Substitutions in a nanobody against a VPS28 C-terminal domain-containing protein

The target is a VPS28 C-terminal domain-containing protein from Enterobacterales, possibly one domain of it: MTGWHLKLWRKSMLWKRERAATELGVSLRTYKSYENAKEVKRAVGLATVTLSLISMMPTLKTEQVSRERLVQLLGEMTESVNTEG

The starting nanobody, numbered sequentially rather than by an antibody scheme, is: EVQLVESGGGLVQPGGSLTLSCAASGFSIDFYSMAWYRQAPGKKRELVAGILSSGGTKYMDSVKGRFTISRDNAKNSVYLQMNSLRAEDTAVYYCATILLRKPGGGGYAPTELWGQGTLVTVSS

Predicted complex (target, then binder):
């Protein structure tokens, strides 16, 4: 995961950097350094997957979602983490 | 092929209303956030409104209470209801999202997807 990918992830959450820093438990200065880095550490990447899942849970609880669609979604999200693709 | 197509722009008097539509094709919007941006001549493109997959919304301060974003997943579409239009709302309006992979590509590659835009002109 690159810092640019982290920036796009934050935009997909409709968050300003201040909110993203709070959700990751870091200072705003530290969060800005993550977005400017060539690579972010694996722990940050894993946190984005978890935060995205939390944001989707209301939709998953109320919508009729097929097993096939859910597996596709989770597959796409977990591809964001490291070299496992 | 994946795309977003905006429609509903036009000429309207101050105080008037318009509804913009954004139709998605080539992918399902069900689990994506969707957003409307606008760009006035000589100005930077700015976020107007956004809507999460869960239905949660966000608005820029100057449009709050006047504009309403909504989504219809069954029609694979997003809407922007614009009321009480003002001259400063004149801009090209764009629908946008962030895909997790490039269209037709494999693997993780977050990519911004933009529509072509629809012009809204607010003039007496």
């Amino acid at each position: 995961m690159t810092g640019w990918h982290l920036k796009l992830w934050r935009k997909s959450m409709l968050w300003k950097r201040e909110r993203a820093a709070t959700e990751l438990g870091v200072s705003l200065r530290t969060y800005k350094s993550y977005e400017n880095a060539k690579e972010v550490k694996r722990a940050v990447g894993l946190a984005t997957v978890t935060l995205s899942l939390i944001s989707m849970m209301p939709t998953l609880k109320t919508e009729q979602v097929s097993r096939e669609r859910l597996v596709q979604l989770l597959g796409e999200m977990t591809e964001s983490v490291n070299t496992e693709g | 092929e994946v795309q977003l197509v905006e429609s509903g722009g036009g000429l309207v008097q101050p105080g008037g209303s318009l509804t913009l539509s954004c139709a998605a094709s080539g992918f399902s919007i069900d689990f994506y956030s969707m957003a409307w941006y606008r760009q006035a001549p000589g100005k930077k493109r700015e976020l107007v409104a956004g809507i999460l997959s869960s239905g949660g919304t966000k608005y820029m301060d100057s449009v709050k209470g006047r504009f309403t974003i909504s989504r219809d997943n069954a029609k694979n579409s997003v809407y922007l209801q614009m009321n009480s239009l003002r001259a400063e709302d004149t801009a090209v309006y764009y629908c946008a999202t962030i895909l997790l992979r490039k269209p037709g590509g494999g693997g993780y590659a977050p990519t911004e997807l933009w529509g072509q835009g629809t012009l809204v002109t607010v003039s007496s």

All structures and outcomes here are computed predictions, with no measurements behind them.

Suppose someone swaps Lys58→Asn/Arg101→Phe into the binder. Is that an upgrade? Lys58 in CDR2 hydrogen-bonds to the backbone of target Leu14, and Arg101 in CDR3 forms a salt bridge with target Glu79.

Prediction: No, a large downgrade. No reliable pose emerges, so neither substitution can be singled out.

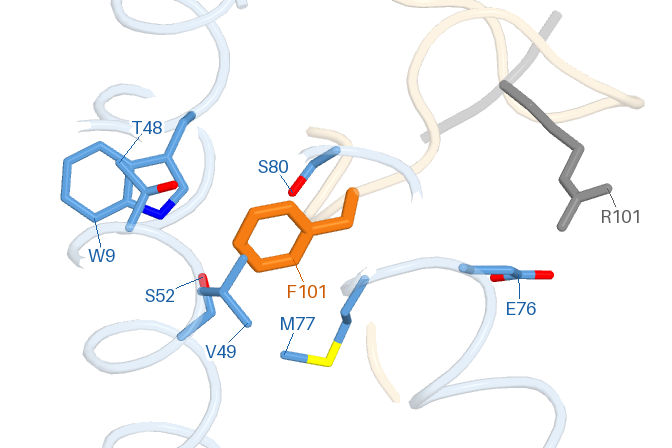
Arg101→Phe overlaid on the earlier pose near target Trp9, Glu76 and Met77, with the old side chain gray, the new orange and target residues blue. Dashes in these pictures mark polar contacts in a single prediction; the discussion ignores those that don't recur across predictions.

Is Phe31→Asp/Lys58→Trp bad news for binding? Phe31 in CDR1 rests against target Thr59, Leu60, Val65, Arg69 and Leu73, while Lys58 bonds to target Leu14.

Prediction: Yes, binding suffers badly, and the binder cannot be placed with confidence. A charge in that largely hydrophobic patch is probably costly, though the tryptophan may contribute.

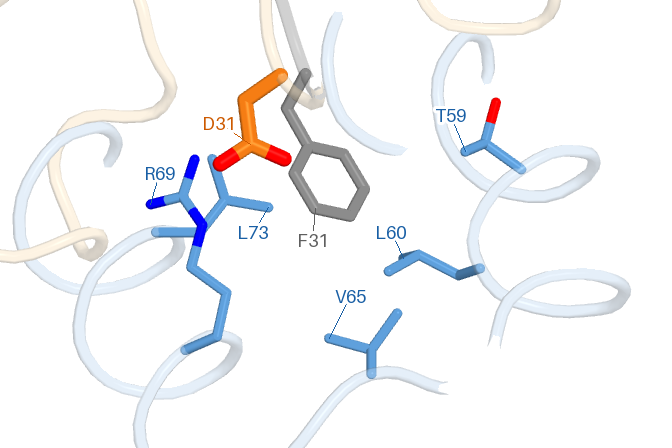
Phe31→Asp overlaid on the earlier pose, among target Leu60, Val65 and Leu73.

Where does Gly107→Lys belong: stronger binder, weaker binder or no change? This CDR3 glycine only grazes target Glu79.

Prediction: Stronger binder, and it becomes the baseline for further steps. Lys107 reaches the target's terminal Gly85, while binder Tyr108 leaves target His5. The added reach may explain the gain in this setting.

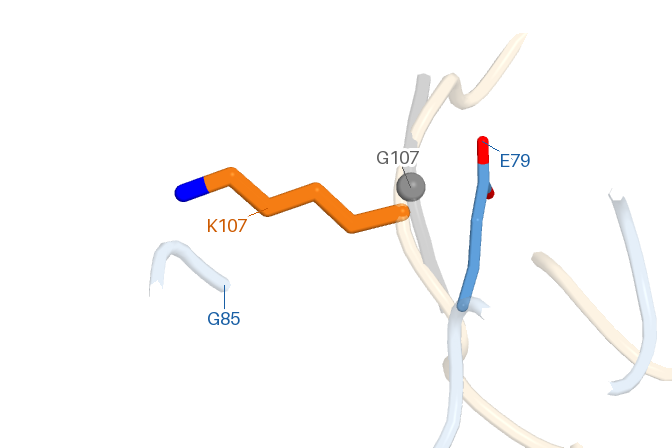
Gly107→Lys with target Glu79 and Gly85.

Would Arg101→Tyr/Tyr108→Ser be an upgrade? Arg101 lies against target Glu76 and pairs with Glu79; Tyr108 contacts target Glu79 and Ser80.

Prediction: No, more of a wash, and the baseline stays. Tyr101 meets target Glu76, Met77 and Ser80, while Ser108 has no lasting contact. Binder Leu100, Gly104 and Ala109 pick up target Trp9, Glu76 and Trp4 respectively, and Lys58 leaves target Leu14. Gains and losses plausibly cancel.

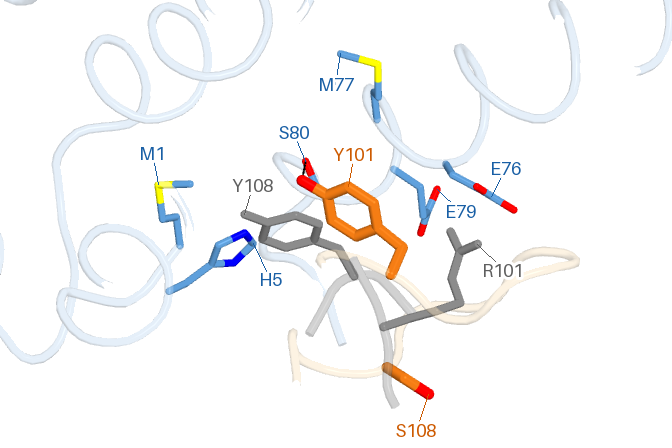
Arg101→Tyr/Tyr108→Ser with target Glu76, Met77, Glu79 and Ser80.

Does Asp30→Lys/Ser33→Thr in CDR1 spell trouble? Asp30 forms a salt bridge with target Arg69 but sits near the like-charged Glu63. Ser33 hydrogen-bonds to the backbone of target Ser12.

Prediction: No, binding rises, and both substitutions join the baseline. Lys30 lies against target Glu63 and bonds to the Gln64 backbone. Thr33 keeps its hydrogen bond and, with an extra methyl group, nestles against target Ser12 and Leu14. Either substitution could be responsible.

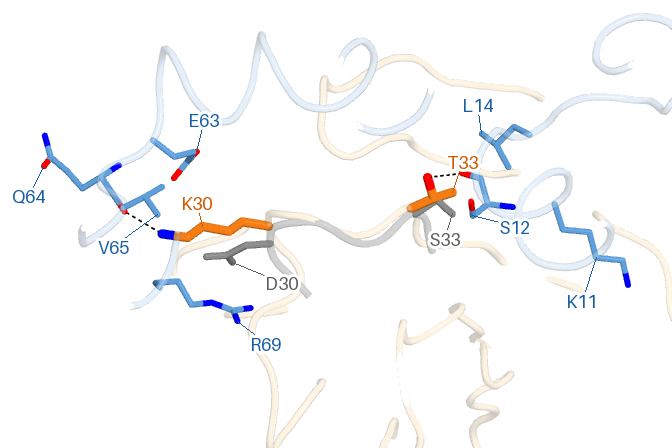
Asp30→Lys/Ser33→Thr with target Ser12, Leu14, Glu63 and Gln64.

Is the binder stronger, weaker or unchanged with Lys30→Ser? The lysine touches target Glu63 and Gln64.

Prediction: Essentially unchanged, so Lys30 stays. Ser30 hydrogen-bonds to target Glu63. A positive charge seems unnecessary here.

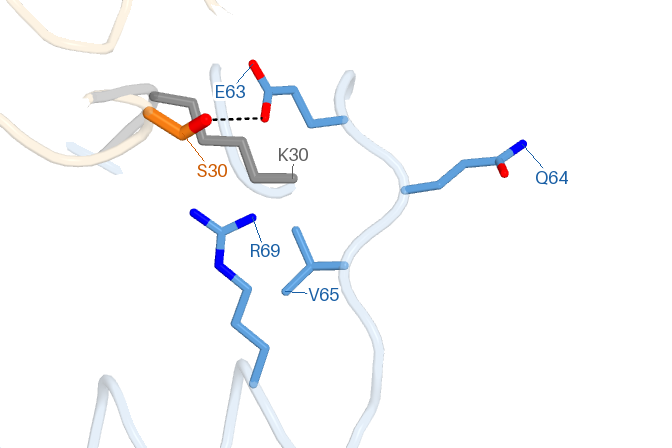
Lys30→Ser with target Glu63 and Gln64.

Suppose Pro110→Glu goes into CDR3, where the proline sits against target His5 and Leu8. Is that an improvement?

Prediction: No, a downgrade. Glu110 merely brushes the target, and binder Arg101 and Tyr108 lose their hold on target Glu79. Proline probably supplies both a nonpolar surface and a helpful loop shape.

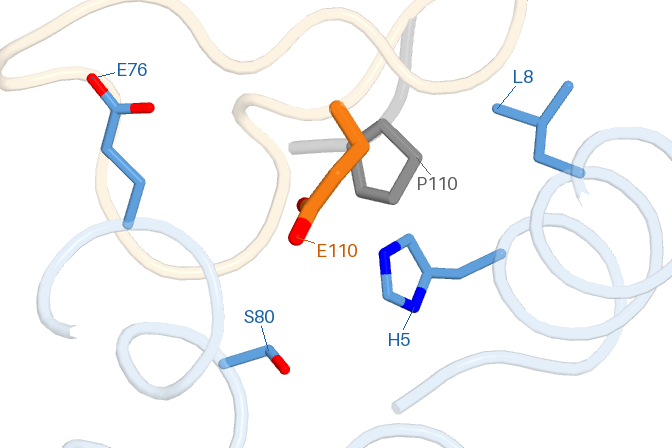
Pro110→Glu with target His5 and Leu8.

Is Lys30→Ser/Arg101→Gly bad news? Lys30 contacts target Glu63 and Gln64, and Arg101 now forms salt bridges with target Glu76 and Glu79.

Prediction: Yes, binding suffers. Both new residues hardly reach the target. Binder Phe31 gains target Met56, but Leu100 loses target Glu76 and Glu112 loses its bridge to target Lys11. Since Ser30 alone is neutral, Gly101 is the likely cause, perhaps through lost packing or a looser loop.

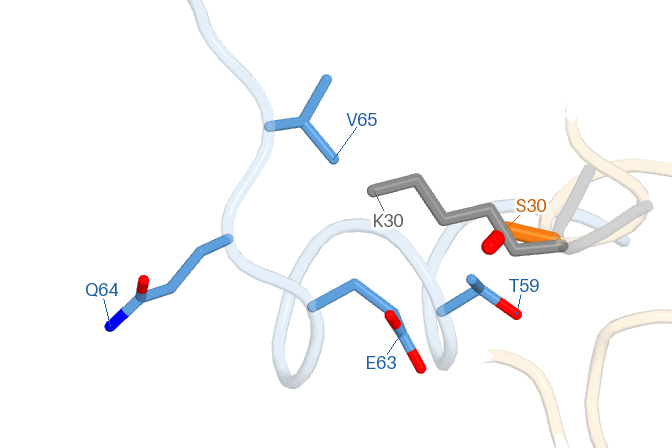
Lys30→Ser with target Thr59, Glu63 and Gln64.

Which bin fits Ser53→Leu/Leu100→Lys: stronger, weaker or no change? Ser53 in CDR2 hydrogen-bonds to target Thr59 through backbone and side chain, and Leu100 in CDR3 leans on target Glu76 and Met77.

Prediction: Much weaker, with no dependable pose. Crowding at position 53 or lost hydrophobic contact at 100 could each be to blame.

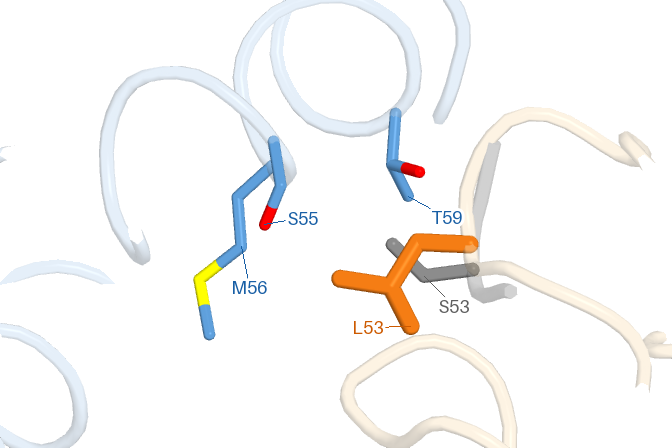
Ser53→Leu overlaid on the earlier pose, beside target Ser55, Met56 and Thr59.

Would swapping in Lys102→Arg/Pro103→Arg be an upgrade? Neither CDR3 residue touches the target consistently.

Prediction: Yes, an upgrade, and both enter the baseline. Arg102 forms a salt bridge with target Glu79, while Arg103 finds no stable partner. Binder Lys107 gains a bond to the backbone of target Asn82, and Tyr108 gains target Glu76, but binder Arg101 and Glu112 lose their salt bridges. The benefit may come from the new pairing or from a loop reshaped without proline.

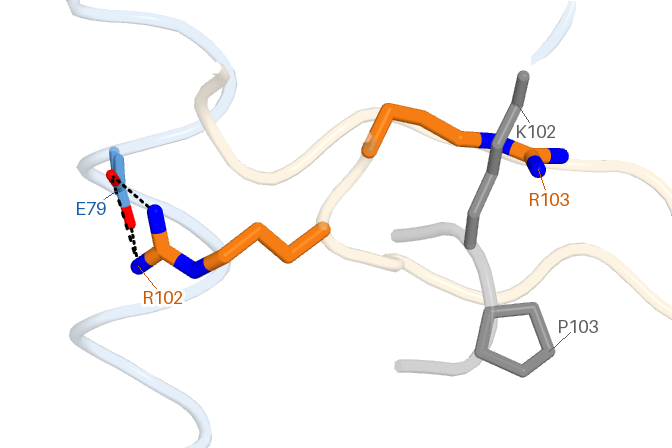
Lys102→Arg/Pro103→Arg with target Glu79, the old binder overlaid on the new pose.

Does Ser53→Arg hurt binding? It removes the hydroxyl that bonds to target Thr59.

Prediction: Yes, binding drops. Arg53 keeps the backbone bond and reaches target Ser55 and Met56, but binder Phe31 and Leu52 lose target Leu60 and Met13 respectively. A bulky residue here seems to disturb neighbouring hydrophobic contacts.

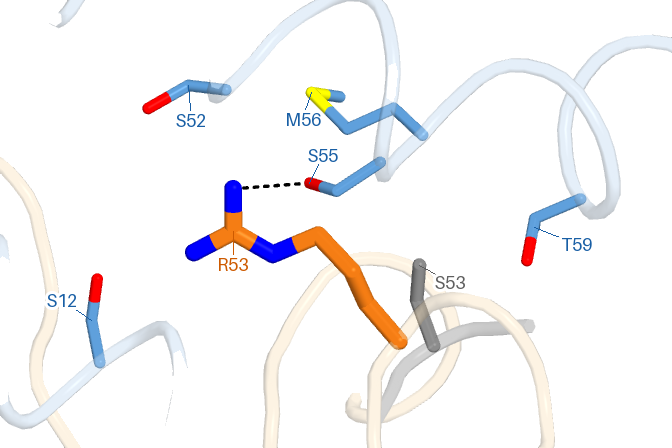
Ser53→Arg with target Ser55, Met56 and Thr59.

Stronger, weaker or no change: where does Lys30→Asp/Lys107→Gly fall? Both restore starting residues. Lys30 contacts target Glu63 and Gln64, and Lys107 contacts target Asn82 and Thr83.

Prediction: No real change, and the baseline keeps both lysines. Asp30 regains its bridge to target Arg69, while Gly107 skims target Glu79 and Asn82. The effects may offset, or neither lysine may matter much in this background.

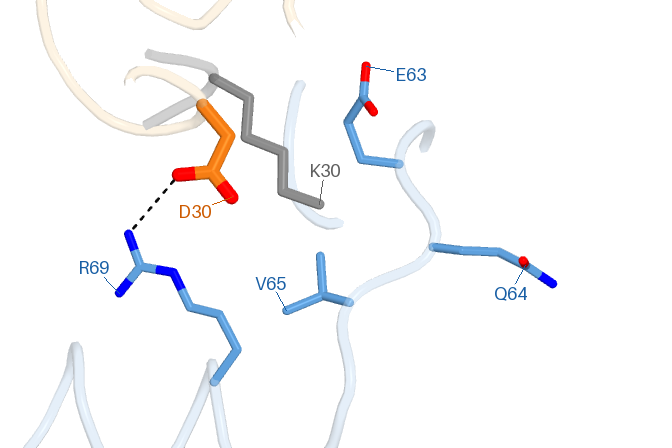
Lys30→Asp with target Glu63, Gln64 and Arg69.

Suppose the substitutions are Lys30→His/Ile98→Met. Is that an upgrade? Lys30 again meets target Glu63 and Gln64, while Ile98 in CDR3 fits against Leu8, Lys11 and Ser12 on a target helix.

Prediction: No, a steep downgrade, without a trustworthy pose. The tolerance of position 30 casts suspicion on losing the branched isoleucine, but this step does not isolate it.

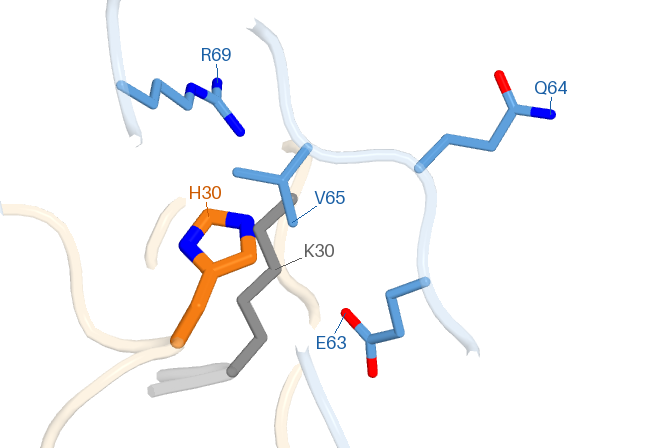
Lys30→His with target Glu63, Gln64 and Arg69.

Is Pro110→Glu bad news on the current baseline? The proline still rests on target His5 and Leu8.

Prediction: Yes, binding suffers greatly. Glu110 retains only target Leu8. A flexible, charged side chain again seems a poor replacement, though the contacts do not explain the larger penalty.

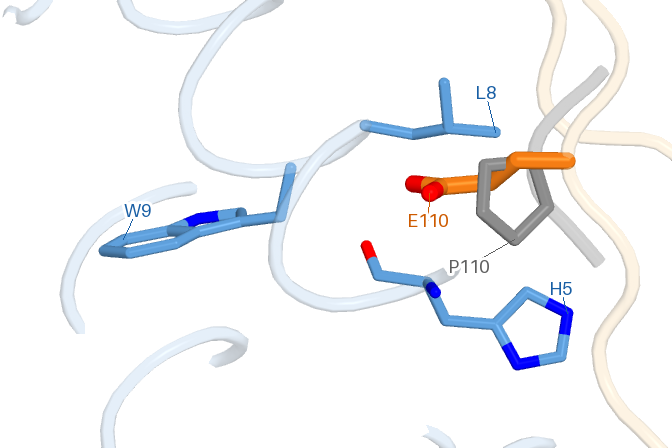
Pro110→Glu with target His5, Leu8 and Trp9.

Does Tyr108→Lys make a stronger binder, a weaker one or neither? The tyrosine lies across target Glu76, Glu79 and Ser80.

Prediction: A weaker binder. Lys108 forms a salt bridge with target Glu79 but gives up Glu76 and Ser80. The ring's broad contact appears more valuable than the charge pair.

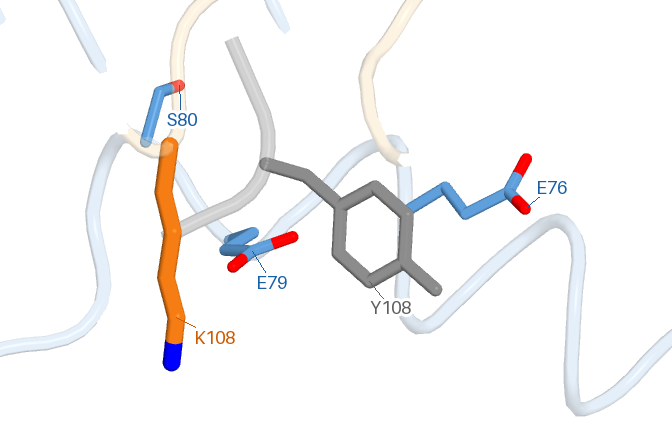
Tyr108→Lys with target Glu76, Glu79 and Ser80.

Would Gly50→Gln/Gly106→Asp improve binding? Gly50 in CDR2 scarcely reaches target Leu14, and Gly106 in CDR3 has no regular partner.

Prediction: No, a large downgrade, and the pose is uncertain. These glycines may provide room or backbone flexibility, but the contacts cannot settle it.

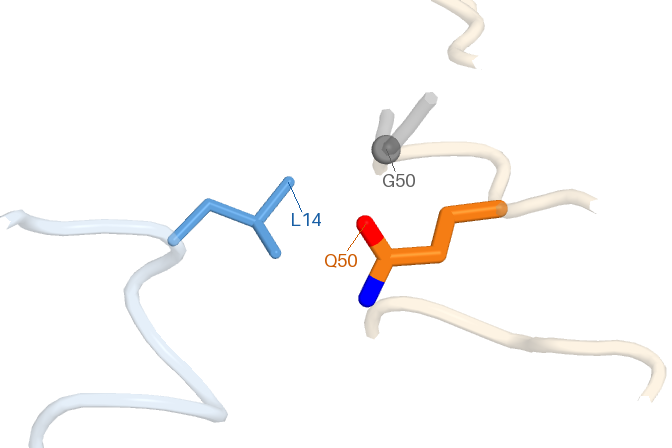
Gly50→Gln with target Leu14.

The best design carries Asp30→Lys/Ser33→Thr/Lys102→Arg/Pro103→Arg/Gly107→Lys and is predicted to bind far better than the start, with a confidently modelled interface: EVQLVESGGGLVQPGGSLTLSCAASGFSIKFYTMAWYRQAPGKKRELVAGILSSGGTKYMDSVKGRFTISRDNAKNSVYLQMNSLRAEDTAVYYCATILLRRRGGGKYAPTELWGQGTLVTVSS

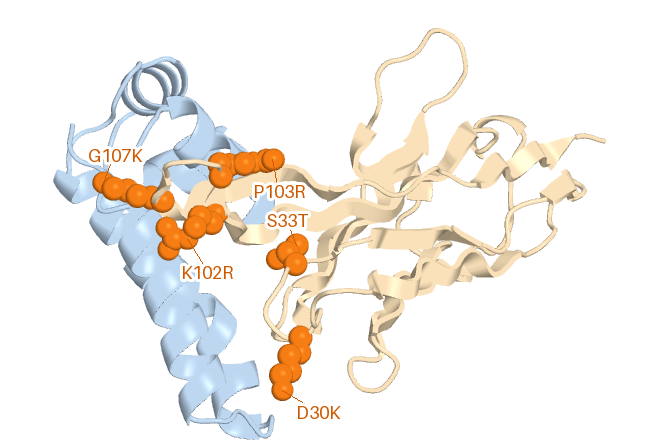
The final complex, with the target pale blue, the binder pale orange and side chains that differ from the start as orange spheres.

Against this target, the predictions favor a hydrophobic foundation: binder Phe31 on target Leu60, Val65 and Leu73; Leu52 on target Met13 and Leu14; Ile98 and Pro110 around target Leu8; and Leu100 on target Met77. They also favor small hydroxyl residues at binder positions 33 and 53, bonding to target Ser12 and Thr59. Near target Glu76 and Glu79, the preferred binder has an aromatic ring at 108, a substantial side chain at 101 and arginines at 102 and 103, which are tested only together. Binder position 30 is more forgiving, and the value of Lys107 may depend on context.

The predictions argue against glutamate at 110, bulk at 53, lysine at 108 and probably glycine at 101. Substitutions at 31, 50, 58, 98, 100 and 106 appear only in pairs that fare very badly, so they call for caution without individual blame.